The target is thymidine kinase from Vaccinia virus.

Target sequence: MNGGHIQLIIGPMFSGKSTELIRRVRRYQIAQYKCVTIKYSNDNRYGTGLWTHDKNNFEALEATKLCDVLESITDFSVIGIDEGQFFPDIVEFCERMANEGKIVIVAALDGTFQRKPFNNILNLIPLSEMVVKLTAVCMKCFKEASFSKRLGEETEIEIIGGNDMYQSVCRKCYVGS

Starting minibinder sequence: VSAEHLIKIIQAADRMIKKAKRKIKVLKKAYEEAKANNSKYAKHYLILHEYYKQALIQTLILFYRASKELIKVLKEEAKQ

Folding the sequences together gives this model.
Amino acid sequence: MNGGHIQLIIGPMFSGKSTELIRRVRRYQIAQYKCVTIKYSNDNRYGTGLWTHDKNNFEALEATKLCDVLESITDFSVIGIDEGQFFPDIVEFCERMANEGKIVIVAALDGTFQRKPFNNILNLIPLSEMVVKLTAVCMKCFKEASFSKRLGEETEIEIIGGNDMYQSVCRKCYVGS
Amino acid sequence: VSAEHLIKIIQAADRMIKKAKRKIKVLKKAYEEAKANNSKYAKHYLILHEYYKQALIQTLILFYRASKELIKVLKEEAKQ
């Protein structure tokens, strides 16, 4: 590919976003691009991120803010970001990296269990050349799910709390109450 | 769905339960630090903290339902 761009992989939990991210990064690595992956770190003590061992044989970093890794990734052409929703600076980072000619691939949750967006991911969509939304696991039949149904009195497990929650279900389970 | 499919879902749910427990603690700490420092990101961390609390609940439900279904599938296979 010539020039930088942003690829966005969104979907709920258990939709295979991280697997798809790794698949895309691996294809670039096979094509001889220098690739790095970034995950959100629990450790916000210091600096430029923390290099980690990656099972998929990629260079890997953990960071609390993406701006902290800018110097560490200067020589990389492809940047994979897992769990993008964690990074409050993801929009600025992705746009900067793409403008610098890098390929940025983000896997992220797009919304809450109340079907509200994560604003940082929502704002990334219009800047992305490629967007795909993956499907979930059906909470009732365990097949592919594309619908949201209110988790209520009909569940086998009572919900204690103030907020209505929505669960992922397939069309058959959505209709079948 | 097959027993193999259900086992994979249960294993994925187990991993997510462990992950959600860690993220709940980390995000609460991140929120409290952001709030104490008047950071613009305090609300961001609060929303994620609430998300992972709910994710834990949803994952426990999935674990329970998939386990129940696995027992049914294994009993049916034993009849054959």

All structures and binding effects described here are computed predictions, and none has been measured in an experiment.

What's the likely effect of L62->Q in the binder? Likely a loss in binding. L62, on the second helix, rests against the target's F14, M139 and F142, while glutamine reaches only F14. A polar amide seems a poor substitute for leucine among these greasy side chains. The starting design remains the incumbent, the best design so far and the base for the next variant.

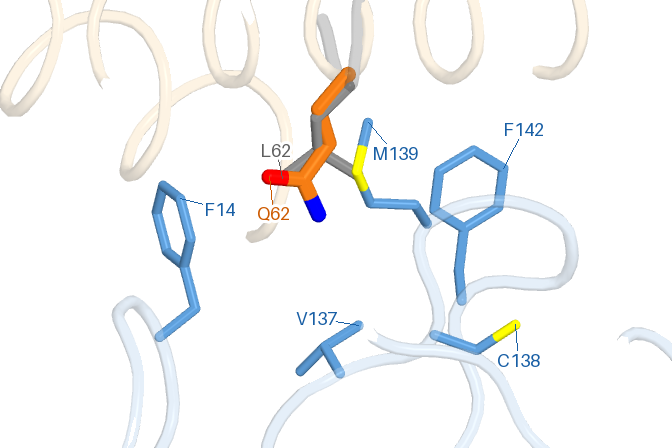
L62->Q near target F14, M139 and F142, with the old side chain in gray, the new one in orange and target residues in blue. Each close-up shows one of several predicted models, with close polar atoms joined by dashes; the text follows the consensus of the predictions, so the two can differ.

True or false: would L48->Q boost the binder's affinity? False; predicted affinity goes down. On the second helix, L48 lies against the target's Q85, F86 and F118. Glutamine keeps F86 and forms hydrogen bonds to target Y40 and N42, but gives up Q85 and F118. The new bonds apparently don't repay the lost nonpolar packing, so leucine stays.

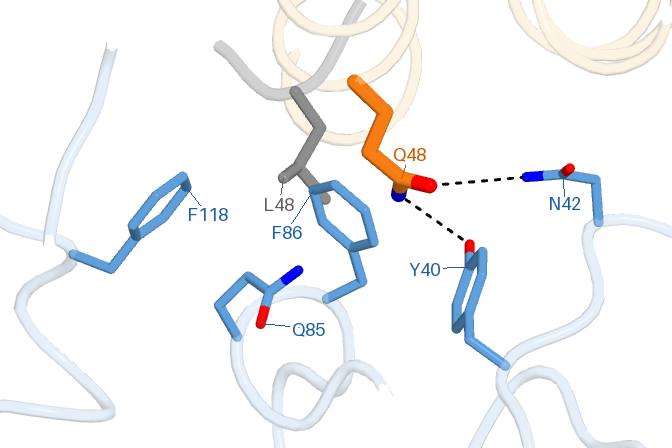
L48->Q with the target's Y40, N42, Q85, F86 and F118.

What's the predicted binding consequence of Y41->F? None. Either ring at this second-helix position sits against the target's P88. That suggests the contact depends little on tyrosine's hydroxyl, the only group removed. The incumbent is unchanged.

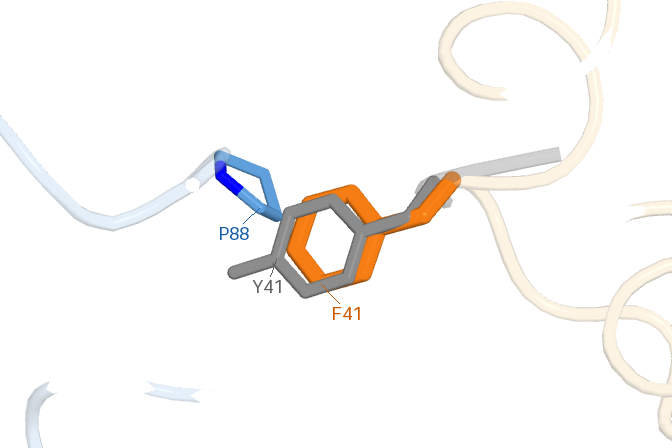
Y41->F beside target P88.

What's the call on T59->S: keep, cut, or indifferent? Indifferent; modelled binding is flat. T59, on the second helix, leans on the target's F14, whereas serine, shorter by a methyl group, only grazes target M13 and F14. The methyl appears to add little, and the substitution isn't adopted here.

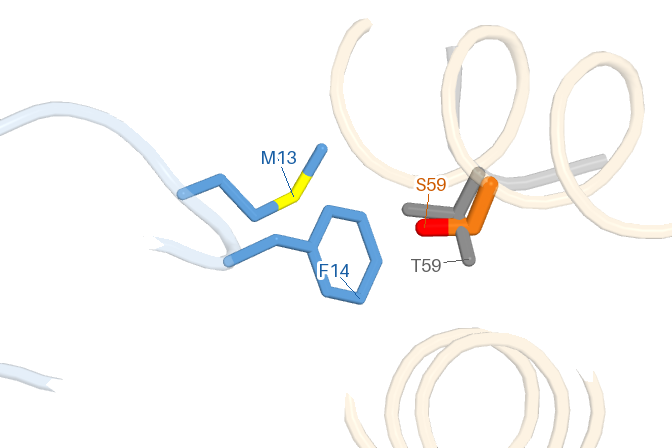
T59->S next to the target's M13 and F14.

So if I introduce R65->H, does binding go down? Yes, it is predicted to drop sharply. From the second helix, R65 lies against target F142 and hydrogen-bonds to target Q167 and the backbone of M139. Histidine retains the F142 contact but neither bond, probably because it lacks arginine's reach and spread of donor groups. Arginine stays.

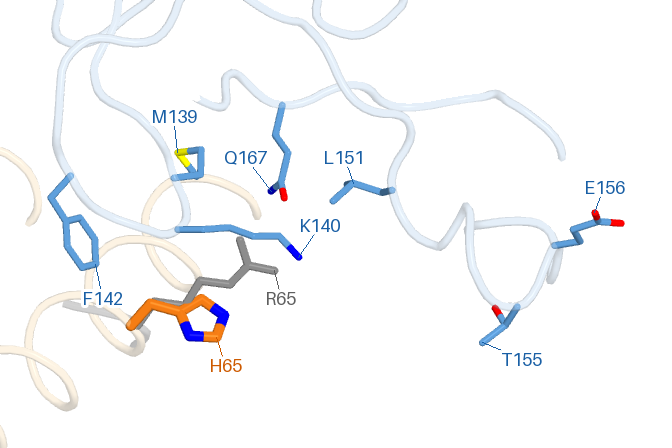
R65->H among target residues including M139, F142, E156 and Q167.

What does Q54->S do to binding? It impairs it, according to the prediction. Both side chains at this second-helix site touch the target's F113 and M165, but only glutamine hydrogen-bonds to target Q114. Serine is polar too, yet presumably too short to span that gap. The incumbent keeps Q54.

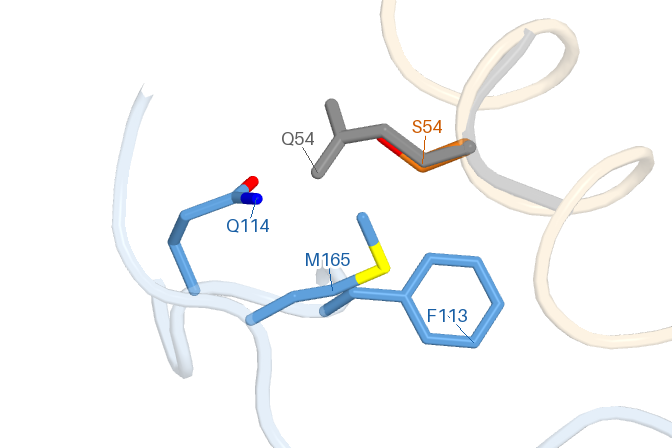
Q54->S with target F113, Q114 and M165.

What should we expect from L6->F? Likely weaker binding. Phenylalanine on the first helix still meets the target's F142, as leucine does, but the binder's H5 loses its hydrogen bond to that residue's backbone. Binder V1 and A12 also part from target K143 and F14, respectively. The larger ring may nudge this end of the helix out of place, and new contacts elsewhere don't compensate. Leucine is retained.

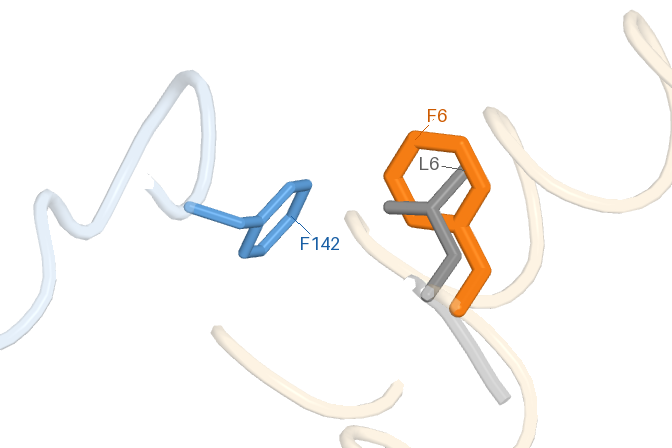
L6->F beside the target's F142.

Is it true that T59->D would raise affinity? False; computed affinity falls a long way. Aspartate touches target F14 just as threonine does, but it puts a negative charge against a nonpolar surface, where shedding water is probably costly. The binder's M16 also loses target M13, and its Q58 loses a hydrogen bond to the backbone of target Y166. The variant is set aside.

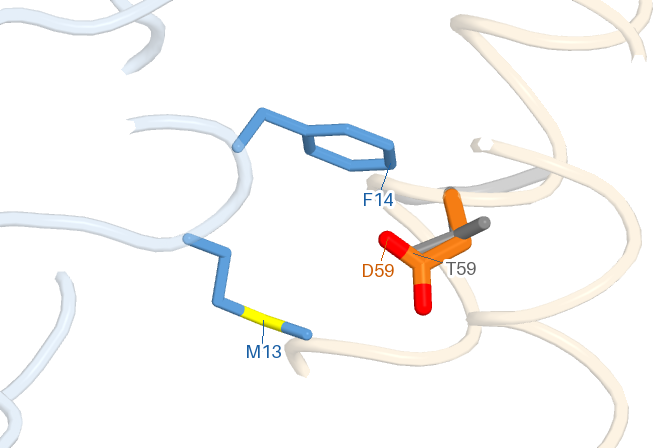
T59->D alongside target M13 and F14.

Which word sums up the modelled effect of E33->T on binding? Decline, though a slight one. E33, on the first helix, hydrogen-bonds to the target's N44, while the shorter threonine makes no lasting contact with the target. The small penalty fits a useful but secondary bond, and glutamate stays.

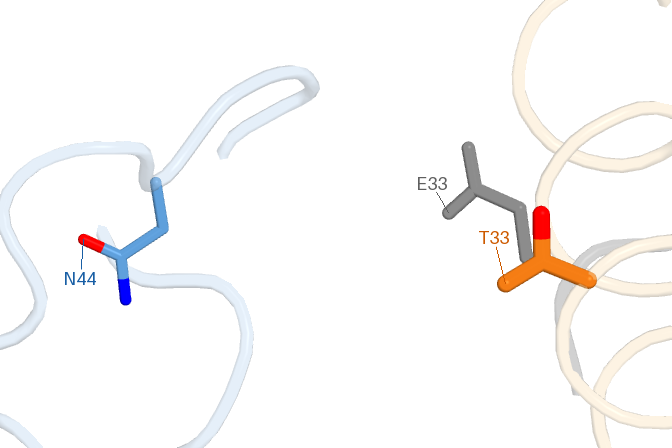
E33->T with the target's N44.

Keep, cut, or indifferent on Q58->M together with R65->W? Cut; predicted binding is far worse. In the incumbent, Q58 touches target F113 and bonds to the backbone of target Y166, while R65, further along the second helix, bonds to target M139 and Q167. The variant can't be placed reliably on the target, so its contacts are unknown, and this pair alone can't tell us which substitution is responsible.

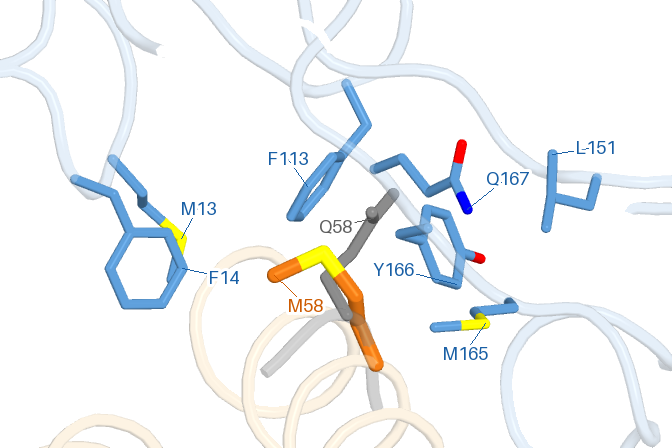
Q58->M in the paired variant, with target residues including F113, M165, Y166 and Q167.

If I put in L62->K, does binding drop? Yes, the predicted drop is steep. Leucine's partners on the target, F14, M139 and F142, are all hydrophobic. The lysine variant has no trustworthy bound arrangement to inspect, but taken with the glutamine result, it suggests that this patch disfavors polar and charged groups alike. L62 stays.

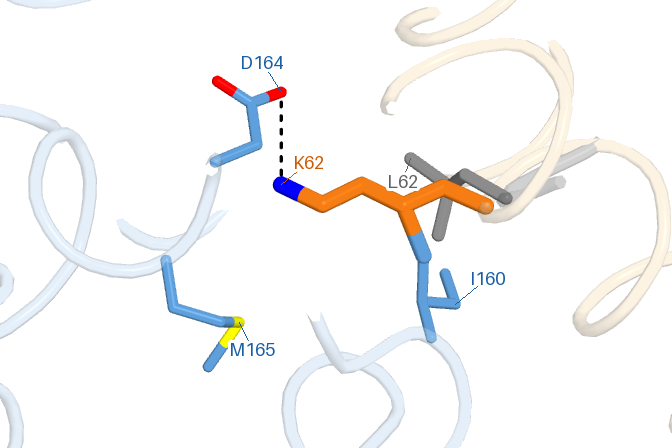
L62->K with the old binder laid onto the new pose, showing target I160, D164 and M165.

How does Y52->N affect binding? It is expected to weaken it. Y52, on the second helix, sets its ring against target F86 and hydrogen-bonds to target E83. Asparagine hardly reaches F86 and loses the bond, and the salt bridge from binder K19 to E83 disappears too. A small amide seemingly can't fill the ring's place, so tyrosine remains.

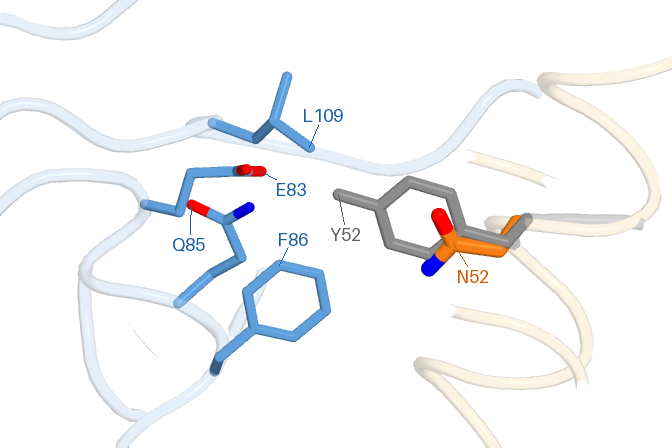
Y52->N amid the target's E83, Q85, F86 and L109.

What's the likely effect of Q58->M by itself? Likely a slight gain in binding. Methionine gives up glutamine's hydrogen bond to the backbone of target Y166, but keeps target F113 and adds M139, M165 and Q167. A flexible, nonpolar chain seems to suit this methionine-rich surface. The result also points to R65->W, alone or in combination, as the trouble in the earlier pair. The M58 variant becomes the incumbent.

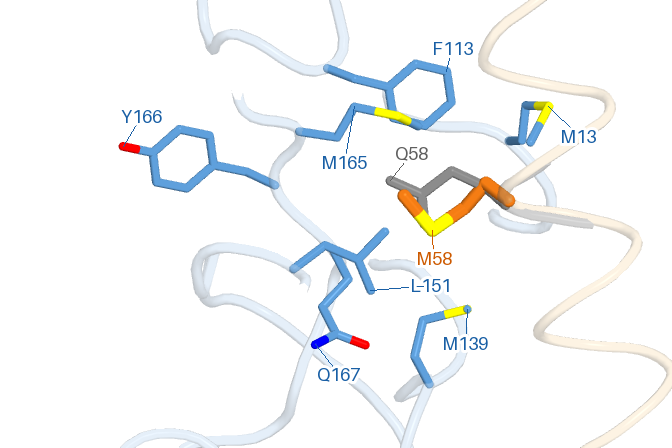
Q58->M with target residues including F113, M139, M165, Y166 and Q167.

True or false: would A66->W strengthen binding? False; predicted affinity stays about level. Alanine on the second helix touches target F142, whereas tryptophan reaches target M139 and Y166. Meanwhile, binder H5 and I9 lose their contacts with F142, and binder V1 and H5 pick up target F147. The gains and losses may simply cancel, and the incumbent keeps alanine.

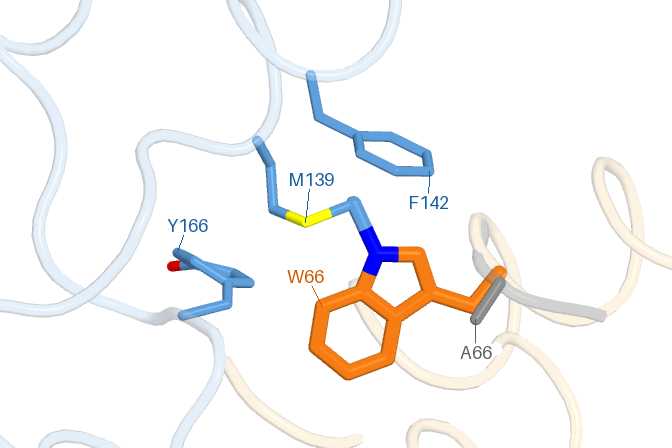
A66->W near the target's M139, F142 and Y166.

What is predicted for T59->S now that the binder carries M58? Improvement, by a small margin. As before, threonine's contact with target F14 gives way to serine's light brush with target M13 and F14, so the contacts don't explain the gain. The same substitution is neutral beside Q58, which hints that the neighboring residue matters. S59 joins M58 in the incumbent.

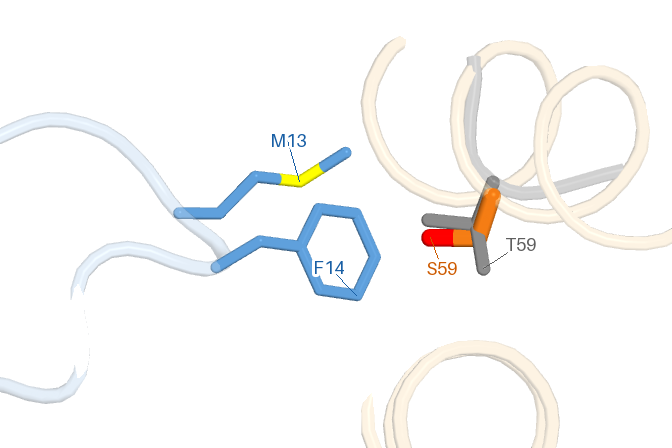
T59->S shown with target M13 and F14.

What's the call on K23->L plus L60->K: keep, cut, or indifferent? Keep; modelled binding improves. On the incumbent's first helix, K23 hydrogen-bonds to target N42 and touches target F86, and leucine retains only the F86 contact. On the second helix, L60 has no stable partner on the target, and lysine just skims target I157. Binder Y52 also loses its bond to target E83.

Leucine may be a better neighbor for an aromatic ring, and lysine may suit a site largely outside the interface. Neither is tested alone, so the credit belongs to the pair, and both carry forward.

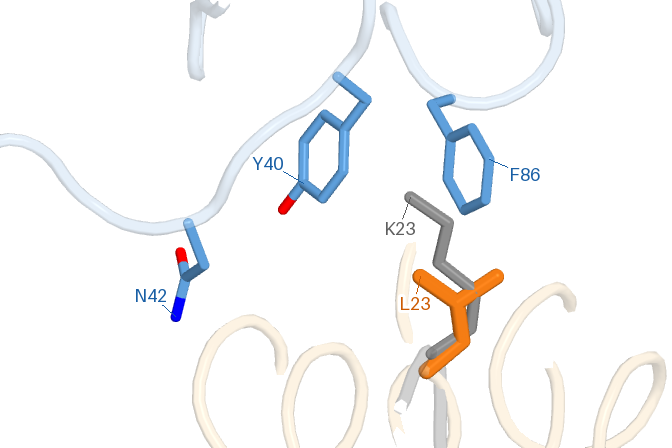
K23->L beside the target's Y40, N42 and F86.

So if I introduce M16->E, does binding go down? No, it holds steady in the prediction. Glutamate at this first-helix site touches target M13 and F14, just as methionine does. Perhaps its methylene groups supply the contact while its charge stays near water, an option that aspartate at binder position 59 may lack. With nothing gained, M16 stays.

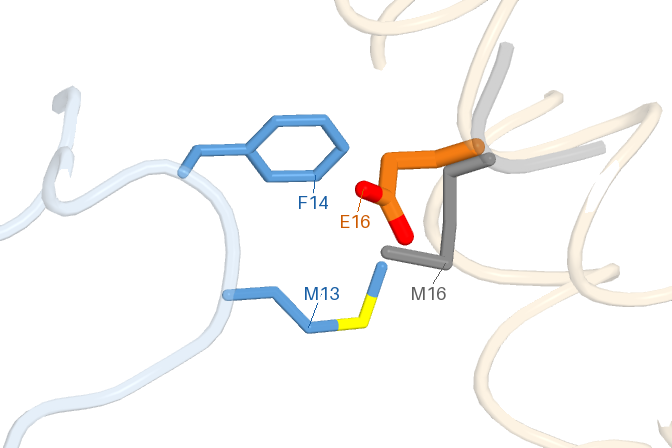
M16->E next to target M13 and F14.

What does L27->F do to binding? It slightly enhances predicted binding. Leucine on the first helix touches target F86, and phenylalanine keeps that contact while extending to target Y40. The added aromatic packing plausibly outweighs the contacts that binder L48 and Y52 lose with target Q85. F27 enters the incumbent.

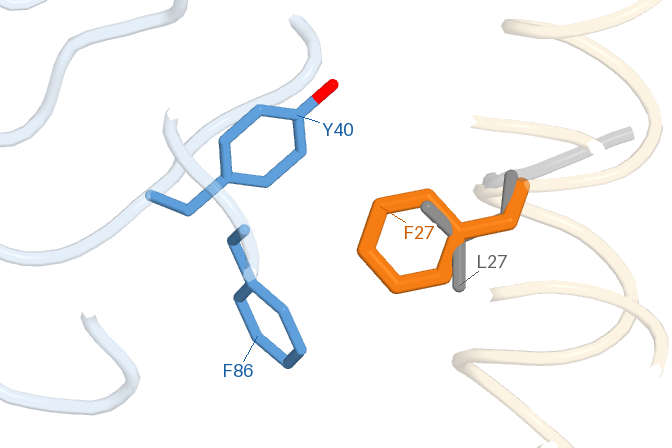
L27->F with the target's Y40 and F86.

The best design overall combines K23->L, L27->F, Q58->M, T59->S and L60->K, and its predicted binding is far better than that of the start.

Final sequence: VSAEHLIKIIQAADRMIKKAKRLIKVFKKAYEEAKANNSKYAKHYLILHEYYKQALIMSKILFYRASKELIKVLKEEAKQ

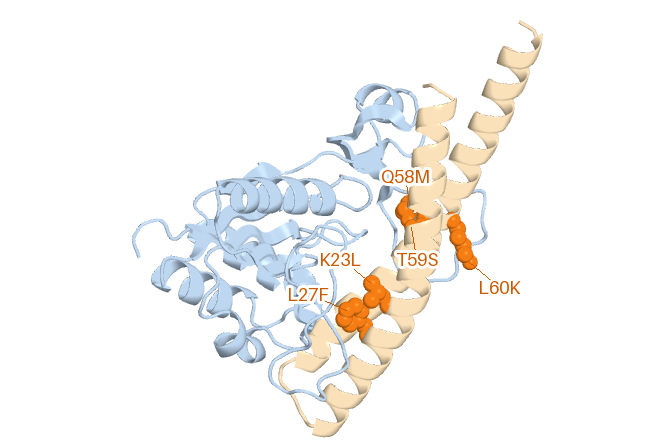
The whole final complex, with the target in pale blue, the binder in pale orange and the side chains that differ from the start as orange spheres.

For this target, the predictions favor broad nonpolar packing, supported by polar side chains long enough to reach their partners. Around the target's F14, M139 and F142, that means leucine at binder positions 6 and 62, with R65 bonding to the M139 backbone and target Q167. Around target F113 and M165, they favor methionine at binder position 58 and glutamine at 54, which reaches target Q114. Binder Y51 also covers this region, though no variant tests it.

Near the target's Y40, F86 and F118, the preferred binder residues are hydrophobic or aromatic: F27, L48 and Y52, along with L23, which is supported only in company with K60. Binder E33 adds a modest polar contact, and position 59 does best small and uncharged. Y41->F, M16->E and A66->W are each tolerated without a predicted benefit.

The predictions argue against glutamine or lysine at binder position 62, glutamine at 48, aspartate at 59, a bulky ring at 6, shorter side chains at 52 and 54, and ring-bearing replacements for R65. They also favor judging each hydrogen bond by its surroundings: those made by binder Q54 and R65 appear worth keeping, while at positions 48 and 58, nonpolar packing comes out ahead.